# Editing a nanobody against an Hpt domain-containing protein

The starting design is a nanobody (VHH) that lies across a mostly helical surface of an Hpt domain-containing protein from Ignavibacteria, using its framework as well as its CDR loops.

Target sequence (possibly a single domain): MRNNLNSAEFKYIRLDYLDELTGGDEEIMEEMLKLFLENTPVSLKNLGELCTQKNYEELKKAAHKFKPTLSYVGILELEGVVPEIEKLAGEADPEGKIPELLKELAFYCEKGVQEISSYFNKKQE

Starting binder: DVQLVESGGGLVQPGGSLRLSCAASESSSSSAFDAWYRQGPGEQRELVAVIISEDFAAYADSVKGRFTISRDNAKNMVYLLMSNLRPEDTAVYYCNRNGLNPWGQGTQVTVSS

This is the structural model for those sequences.
Amino acid sequence: MRNNLNSAEFKYIRLDYLDELTGGDEEIMEEMLKLFLENTPVSLKNLGELCTQKNYEELKKAAHKFKPTLSYVGILELEGVVPEIEKLAGEADPEGKIPELLKELAFYCEKGVQEISSYFNKKQE
Amino acid sequence: DVQLVESGGGLVQPGGSLRLSCAASESSSSSAFDAWYRQGPGEQRELVAVIISEDFAAYADSVKGRFTISRDNAKNMVYLLMSNLRPEDTAVYYCNRNGLNPWGQGTQVTVSS
């Protein structure tokens, strides 16, 4: 892969999987990164609200819908986190674990959003 | 873990249309993004289209505006509607989920007058 993404310094984002999936097509990779950037803040807010409302049926659906976008940005610290949220929501979170998992999800997703935003801002200037 | 079987290929004239189908063996627990790839004679396999949600799909430049990827999660089916086909679209077409499965046999598409 010889493109602008190859030169970027990411600490939390891992592009190995996305690169393999797309064959290094920078335009497609950037479209998928833009989707992550646009979708993640909205998804995190929605998940938090649904958790506060204890709306576990919709929380499970929202977690399920978020998984594909998160999976291709390669944040290793989040491995298993969204699947666990989805599973616990299906059980109506009997031990109240989802709020802590959402904090962990938000923390690392925000790091990823910052890194990808920085990449696009530098490219734009 | 998930088996994917392609079908719907065939011989068509330039300008024609085909709809490819991909049947997943299913029961994978996680949500997925699905993709179609193709490999022409003597060429490397290349990404044609990827679908992440009903609201988002991305396409290779060579097929934008002519191909549409879609899926039916209830039936575990992924589709590729190909229109305005050109000779350079001739290839074996493969579907794959999450980029993780072994490649299937694929389905041959031949565009020739």

Numbering is sequential along each chain, not by an antibody scheme. In CDR1, binder S31 rests on target H64, and F33 on target Y17 and L21. In CDR2, V50, I52 and F56 together cover target M32, L35 and Y72, while N98 in CDR3 makes a backbone hydrogen bond to target Y17. From the framework, Y37 hydrogen-bonds to the target's L21 backbone and L47 lies against target T22 and I28. Binder K64 forms salt bridges with target E27 and E31, with binder D61 close to the like-charged E27.

All structures and binding effects here are computed, and only experiments could confirm them. Each variant edits the baseline, the best binder so far.

## A32->S and F56->I

Binder A32 grazes target P68, and F56 rests on target L35. The predicted effect is neutral, so the baseline stays. S32 has no stable contact, while I56 keeps target L35 and adds N39, suggesting that position 56 does not need a ring.

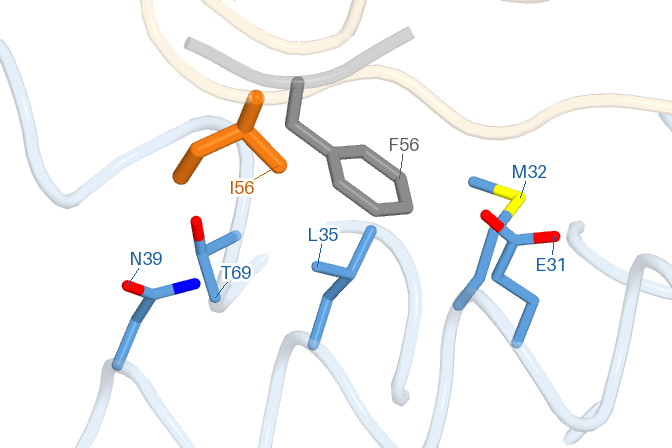
F56->I near target L35 and N39, with the old side chain gray, the new one orange and target residues blue. Dashes in these pictures mark polar contacts in a single prediction; the text follows the consensus of the predictions, so the two can differ.

## S53->T

Binder S53, in CDR2, has no lasting contact with the target. The variant comes out ahead in the prediction and becomes the baseline. T53 has no lasting contact either, so the contacts leave the gain unexplained.

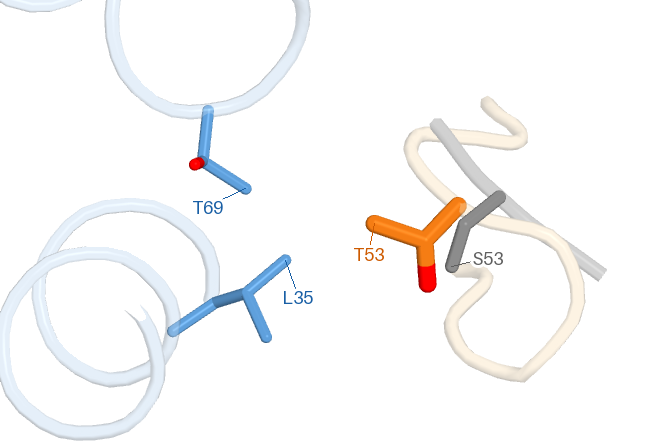
S53->T near target L35 and T69.

## L100->Y

Binder L100, in CDR3, brushes target Y17. The variant ties with the baseline in silico and is not kept. Y100 finds no steady partner, so this side chain probably contributes little.

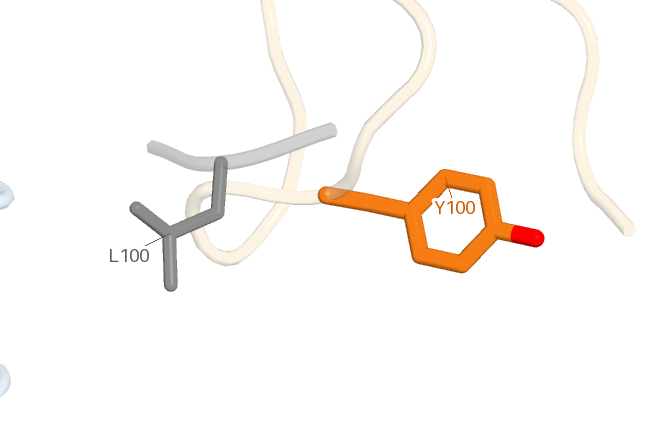
L100->Y, with the old binder overlaid on the new pose and no target residue close enough to draw.

## V50->D and A58->V

In CDR2, V50 lightly touches target I28 and M32, and A58 target I28 and E31. The pair is computed to be strongly unfavorable and is dropped. The binder adopts another pose, with V58 on target K103 and D50 near the like-charged target E110. A carboxylate probably suits the original nonpolar patch poorly, though neither edit is tested alone.

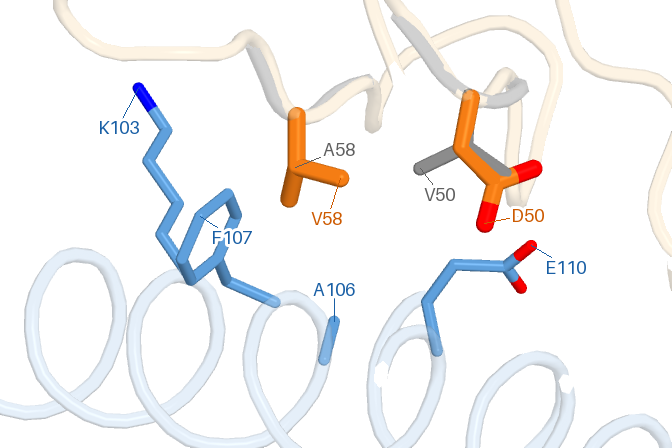
V50->D and A58->V near target K103 and E110, with the old binder overlaid on the new pose.

## I52->T

Binder I52 sits against target M32, L35 and Y72. The variant underperforms in silico, so isoleucine stays. T52 only skims target M32 and Y72, and the pose shifts. Binder T53 gains a hydrogen bond to the target's K65 backbone, but binder F33 and N98 lose their hold on target Y17. Smaller and more polar, threonine likely fills this hydrophobic site less well.

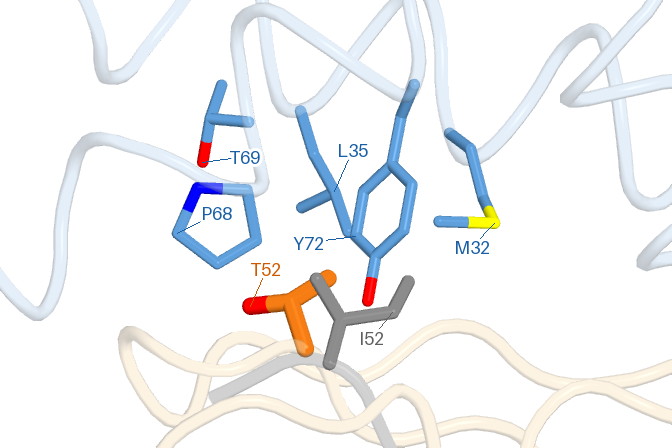
I52->T among target M32, L35 and Y72.

## F33->M

Binder F33 lies against target Y17, L21 and Y72. The prediction is essentially unchanged, and so is the baseline. M33 reaches the same residues, although binder F56 loses its packing against target E31. A flexible nonpolar chain seems able to replace the ring.

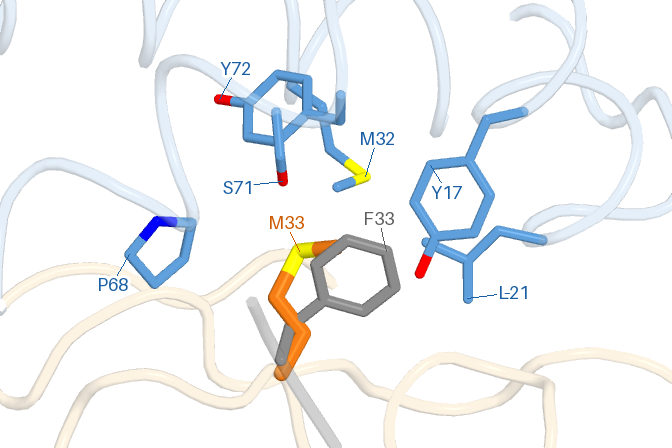
F33->M beside target Y17, L21 and Y72.

## S29->E, A58->P and N98->F

Binder S29, in CDR1, grazes target K67, A58 brushes target I28 and E31, and N98 has its backbone hydrogen bond to target Y17. The variant comes out far behind in the prediction and is discarded. E29 grazes target K65, P58 meets target I28, and F98 settles on target L18, L21, T22 and M32. In the shifted pose, binder F33 loses target Y17 and L21, and binder L47 loses target I28. The new ring may displace existing contacts, but the other edits could share the blame.

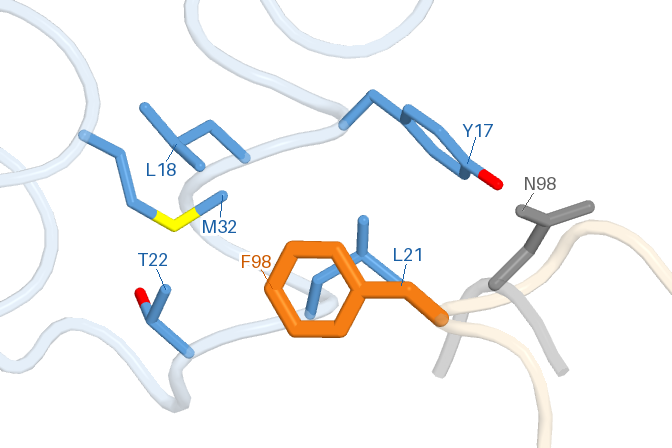
N98->F near target L18, L21, T22 and M32.

## T53->G and A57->P

Neither CDR2 residue touches the target consistently. The predicted effect is strongly negative, and neither edit is kept. The variant cannot be placed reliably on the target. Glycine loosens a backbone and proline restricts it, so the pair may distort the loop carrying binder I52.

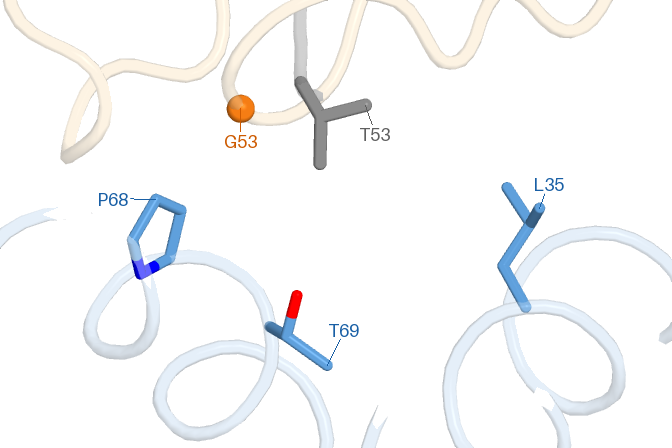
T53->G near target L35, P68 and T69.

## A58->D and Y59->Q

Both CDR2 residues lightly touch target I28, and A58 also reaches target E31. This pair underperforms in silico and is set aside. The binder sits differently, with D58 against target K103 and Q59 skimming target F107. Repulsion between D58 and target E31 may disfavor the original pose, though losing the tyrosine could also matter.

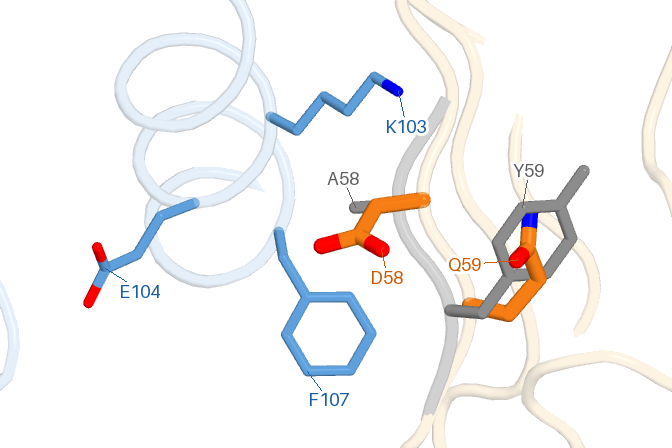
A58->D and Y59->Q near target K103 and F107, with the old binder overlaid on the new pose.

## F33->V and F56->S

Binder F33 covers target Y17, L21 and Y72, while F56 leans on target E31 and L35. The variant outperforms the baseline in silico and replaces it. V33 lightly touches the ring's former partners plus target P68 and S71, and S56 hydrogen-bonds to target N39. Binder V50 closes on target M32, while I52 loses its packing with target L35. The hydrogen bond or the reduced bulk may help, but the two edits cannot be separated.

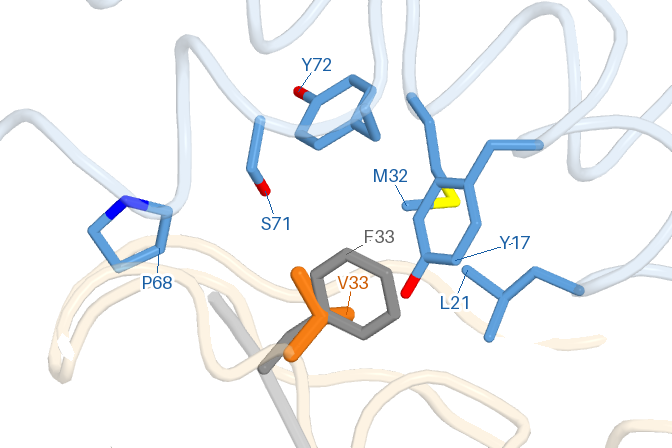
F33->V among target Y17, L21, P68, S71 and Y72.

## G99->S

Binder G99, in CDR3, brushes target Y17 and L21. The edit is computed to be neutral and is not carried forward. S99 only grazes target Y17. Binder V33 and I52 gain packing on target L21 and L35 respectively, apparently without net benefit.

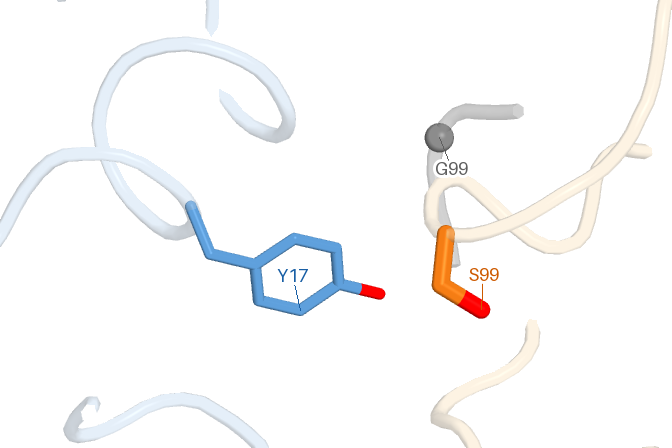
G99->S near target Y17, with the old binder overlaid on the new pose.

## A32->G, N98->G and G99->H

Binder A32 skims target P68, N98 makes its backbone hydrogen bond to target Y17, and G99 brushes target Y17 and L21. The predicted effect is positive, and all three edits enter the baseline. G32 grazes target P68 and S71, G98 gives up the hydrogen bond, and H99 lies against target E20. Binder V33 now fits against target L21 and Y72, and I52 regains target L35. Histidine may suit the acidic neighbor while the glycines allow closer seating, but no edit is isolated.

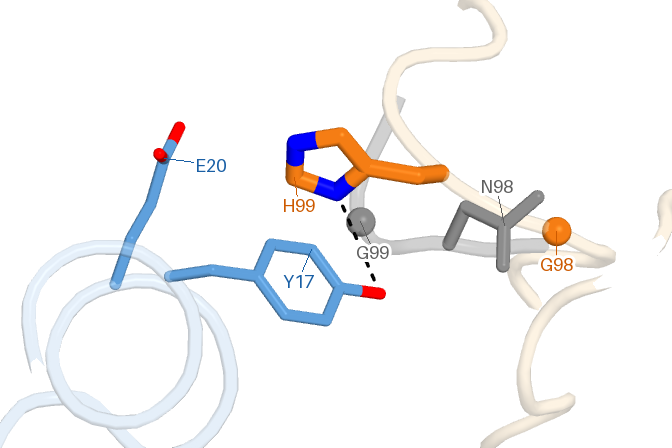
N98->G and G99->H near target Y17 and E20, with the old binder overlaid on the new pose.

## S31->F, I52->T and S56->F

Binder S31 lightly touches target K67, P68 and S71. I52 nestles among target M32, L35, P68, T69 and Y72, and S56 hydrogen-bonds to target N39. In the prediction the variant falls far behind, and the baseline stands. F31 grazes target P68, T52 retains only target Y72, and F56 trades the hydrogen bond for packing on target L35 and N39. New hydrogen bonds from binder T53 and E54 do not compensate. I52->T probably contributes, since it is also unfavorable alone.

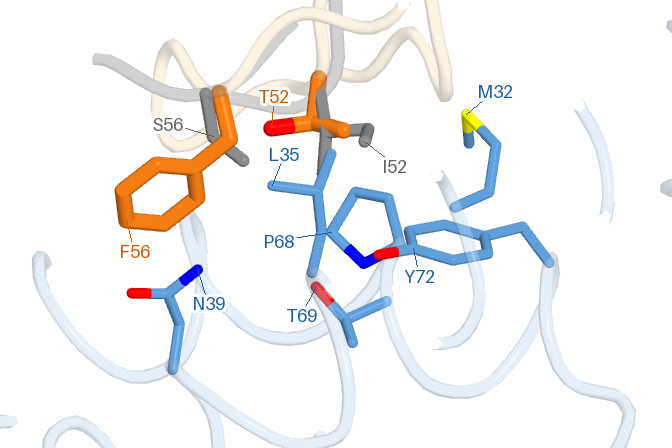
I52->T and S56->F near target L35, N39 and Y72.

## V50->R and T53->I

Binder V50 rests on target M32, and T53 now skims target N39, K65 and T69. The variant underperforms badly in silico and is dropped. No dependable pose emerges. As with aspartate, a charge at position 50 may be hard to bury, although T53->I could also contribute.

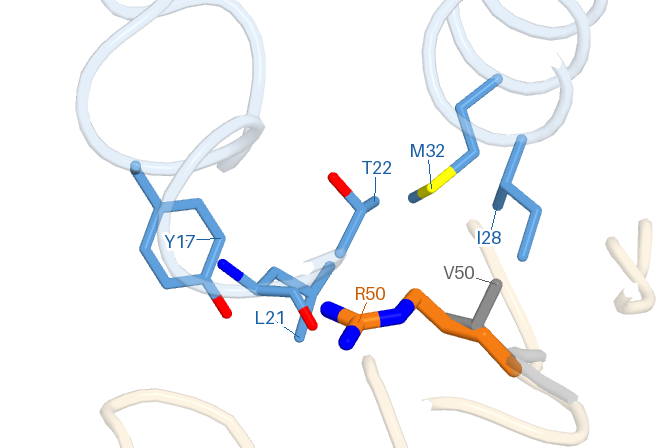
V50->R near target L21, I28 and M32, with the variant overlaid on the earlier pose.

## V33->N

Binder V33 sits against target L21 and Y72. The edit is computed to be unfavorable, so valine stays. N33 hydrogen-bonds to target Y17, S71 and the P68 backbone, and other contacts appear, but binder I52 loses target P68. The new bonds probably fail to repay the cost of removing water from an amide in a largely nonpolar site.

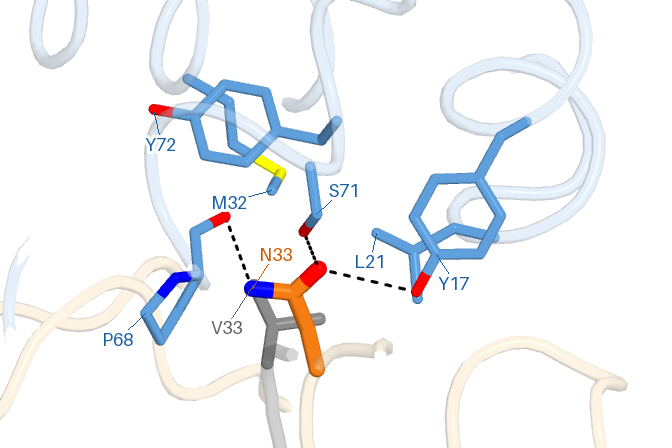
V33->N among target Y17, P68, S71 and Y72.

## S31->R, G32->N and I52->S

Binder S31 and G32 brush target P68 and S71, with S31 also near target K67. I52 fills the site between target M32, L35, P68, T69 and Y72. The predicted effect is strongly negative, and the edits are discarded. With no trustworthy pose, contacts cannot explain the result, though losing isoleucine's nonpolar bulk would fit both I52->T variants.

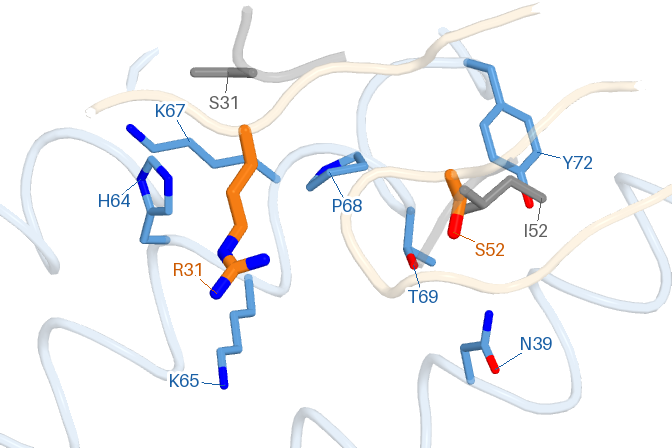
S31->R and I52->S near target K67, P68 and Y72, with the variant overlaid on the earlier pose.

## The final design and what the target favors

The best design carries A32->G, F33->V, S53->T, F56->S, N98->G and G99->H. It comes out far ahead of the start in the prediction, with a confidently modelled interface.

Final binder: DVQLVESGGGLVQPGGSLRLSCAASESSSSSGVDAWYRQGPGEQRELVAVIITEDSAAYADSVKGRFTISRDNAKNMVYLLMSNLRPEDTAVYYCNRGHLNPWGQGTQVTVSS

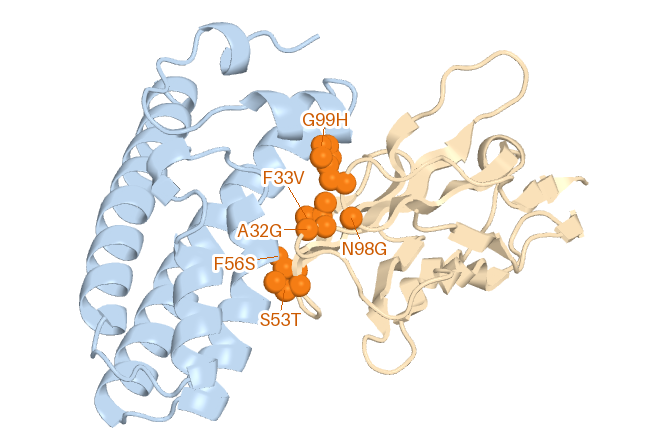
The final complex, with the target pale blue, the binder pale orange and side chains that differ from the start as orange spheres.

The predictions favor a nonpolar center. Binder I52 spans target M32, L35, P68, T69 and Y72, and V50 adds cover on target M32. Position 33 suits a nonpolar side chain against target L21 and Y72: phenylalanine, methionine and valine are all accommodated.

Around this center, the favored design pairs binder S56 with target N39, H99 with target E20, and A58 with target E31. It has glycines at 32 and 98 and threonine at 53, the only retained edit tested alone. The framework contributes too, through Y37 at the target's L21 backbone, L47 on target T22 and I28, and a K64 salt bridge to target E31.

The predictions disfavor polar replacements at binder positions 33 and 52, even when hydrogen bonds are gained. Combined edits also caution against charge at 50, an acid at 58, proline at 57 or 58, and a bulky ring at 98.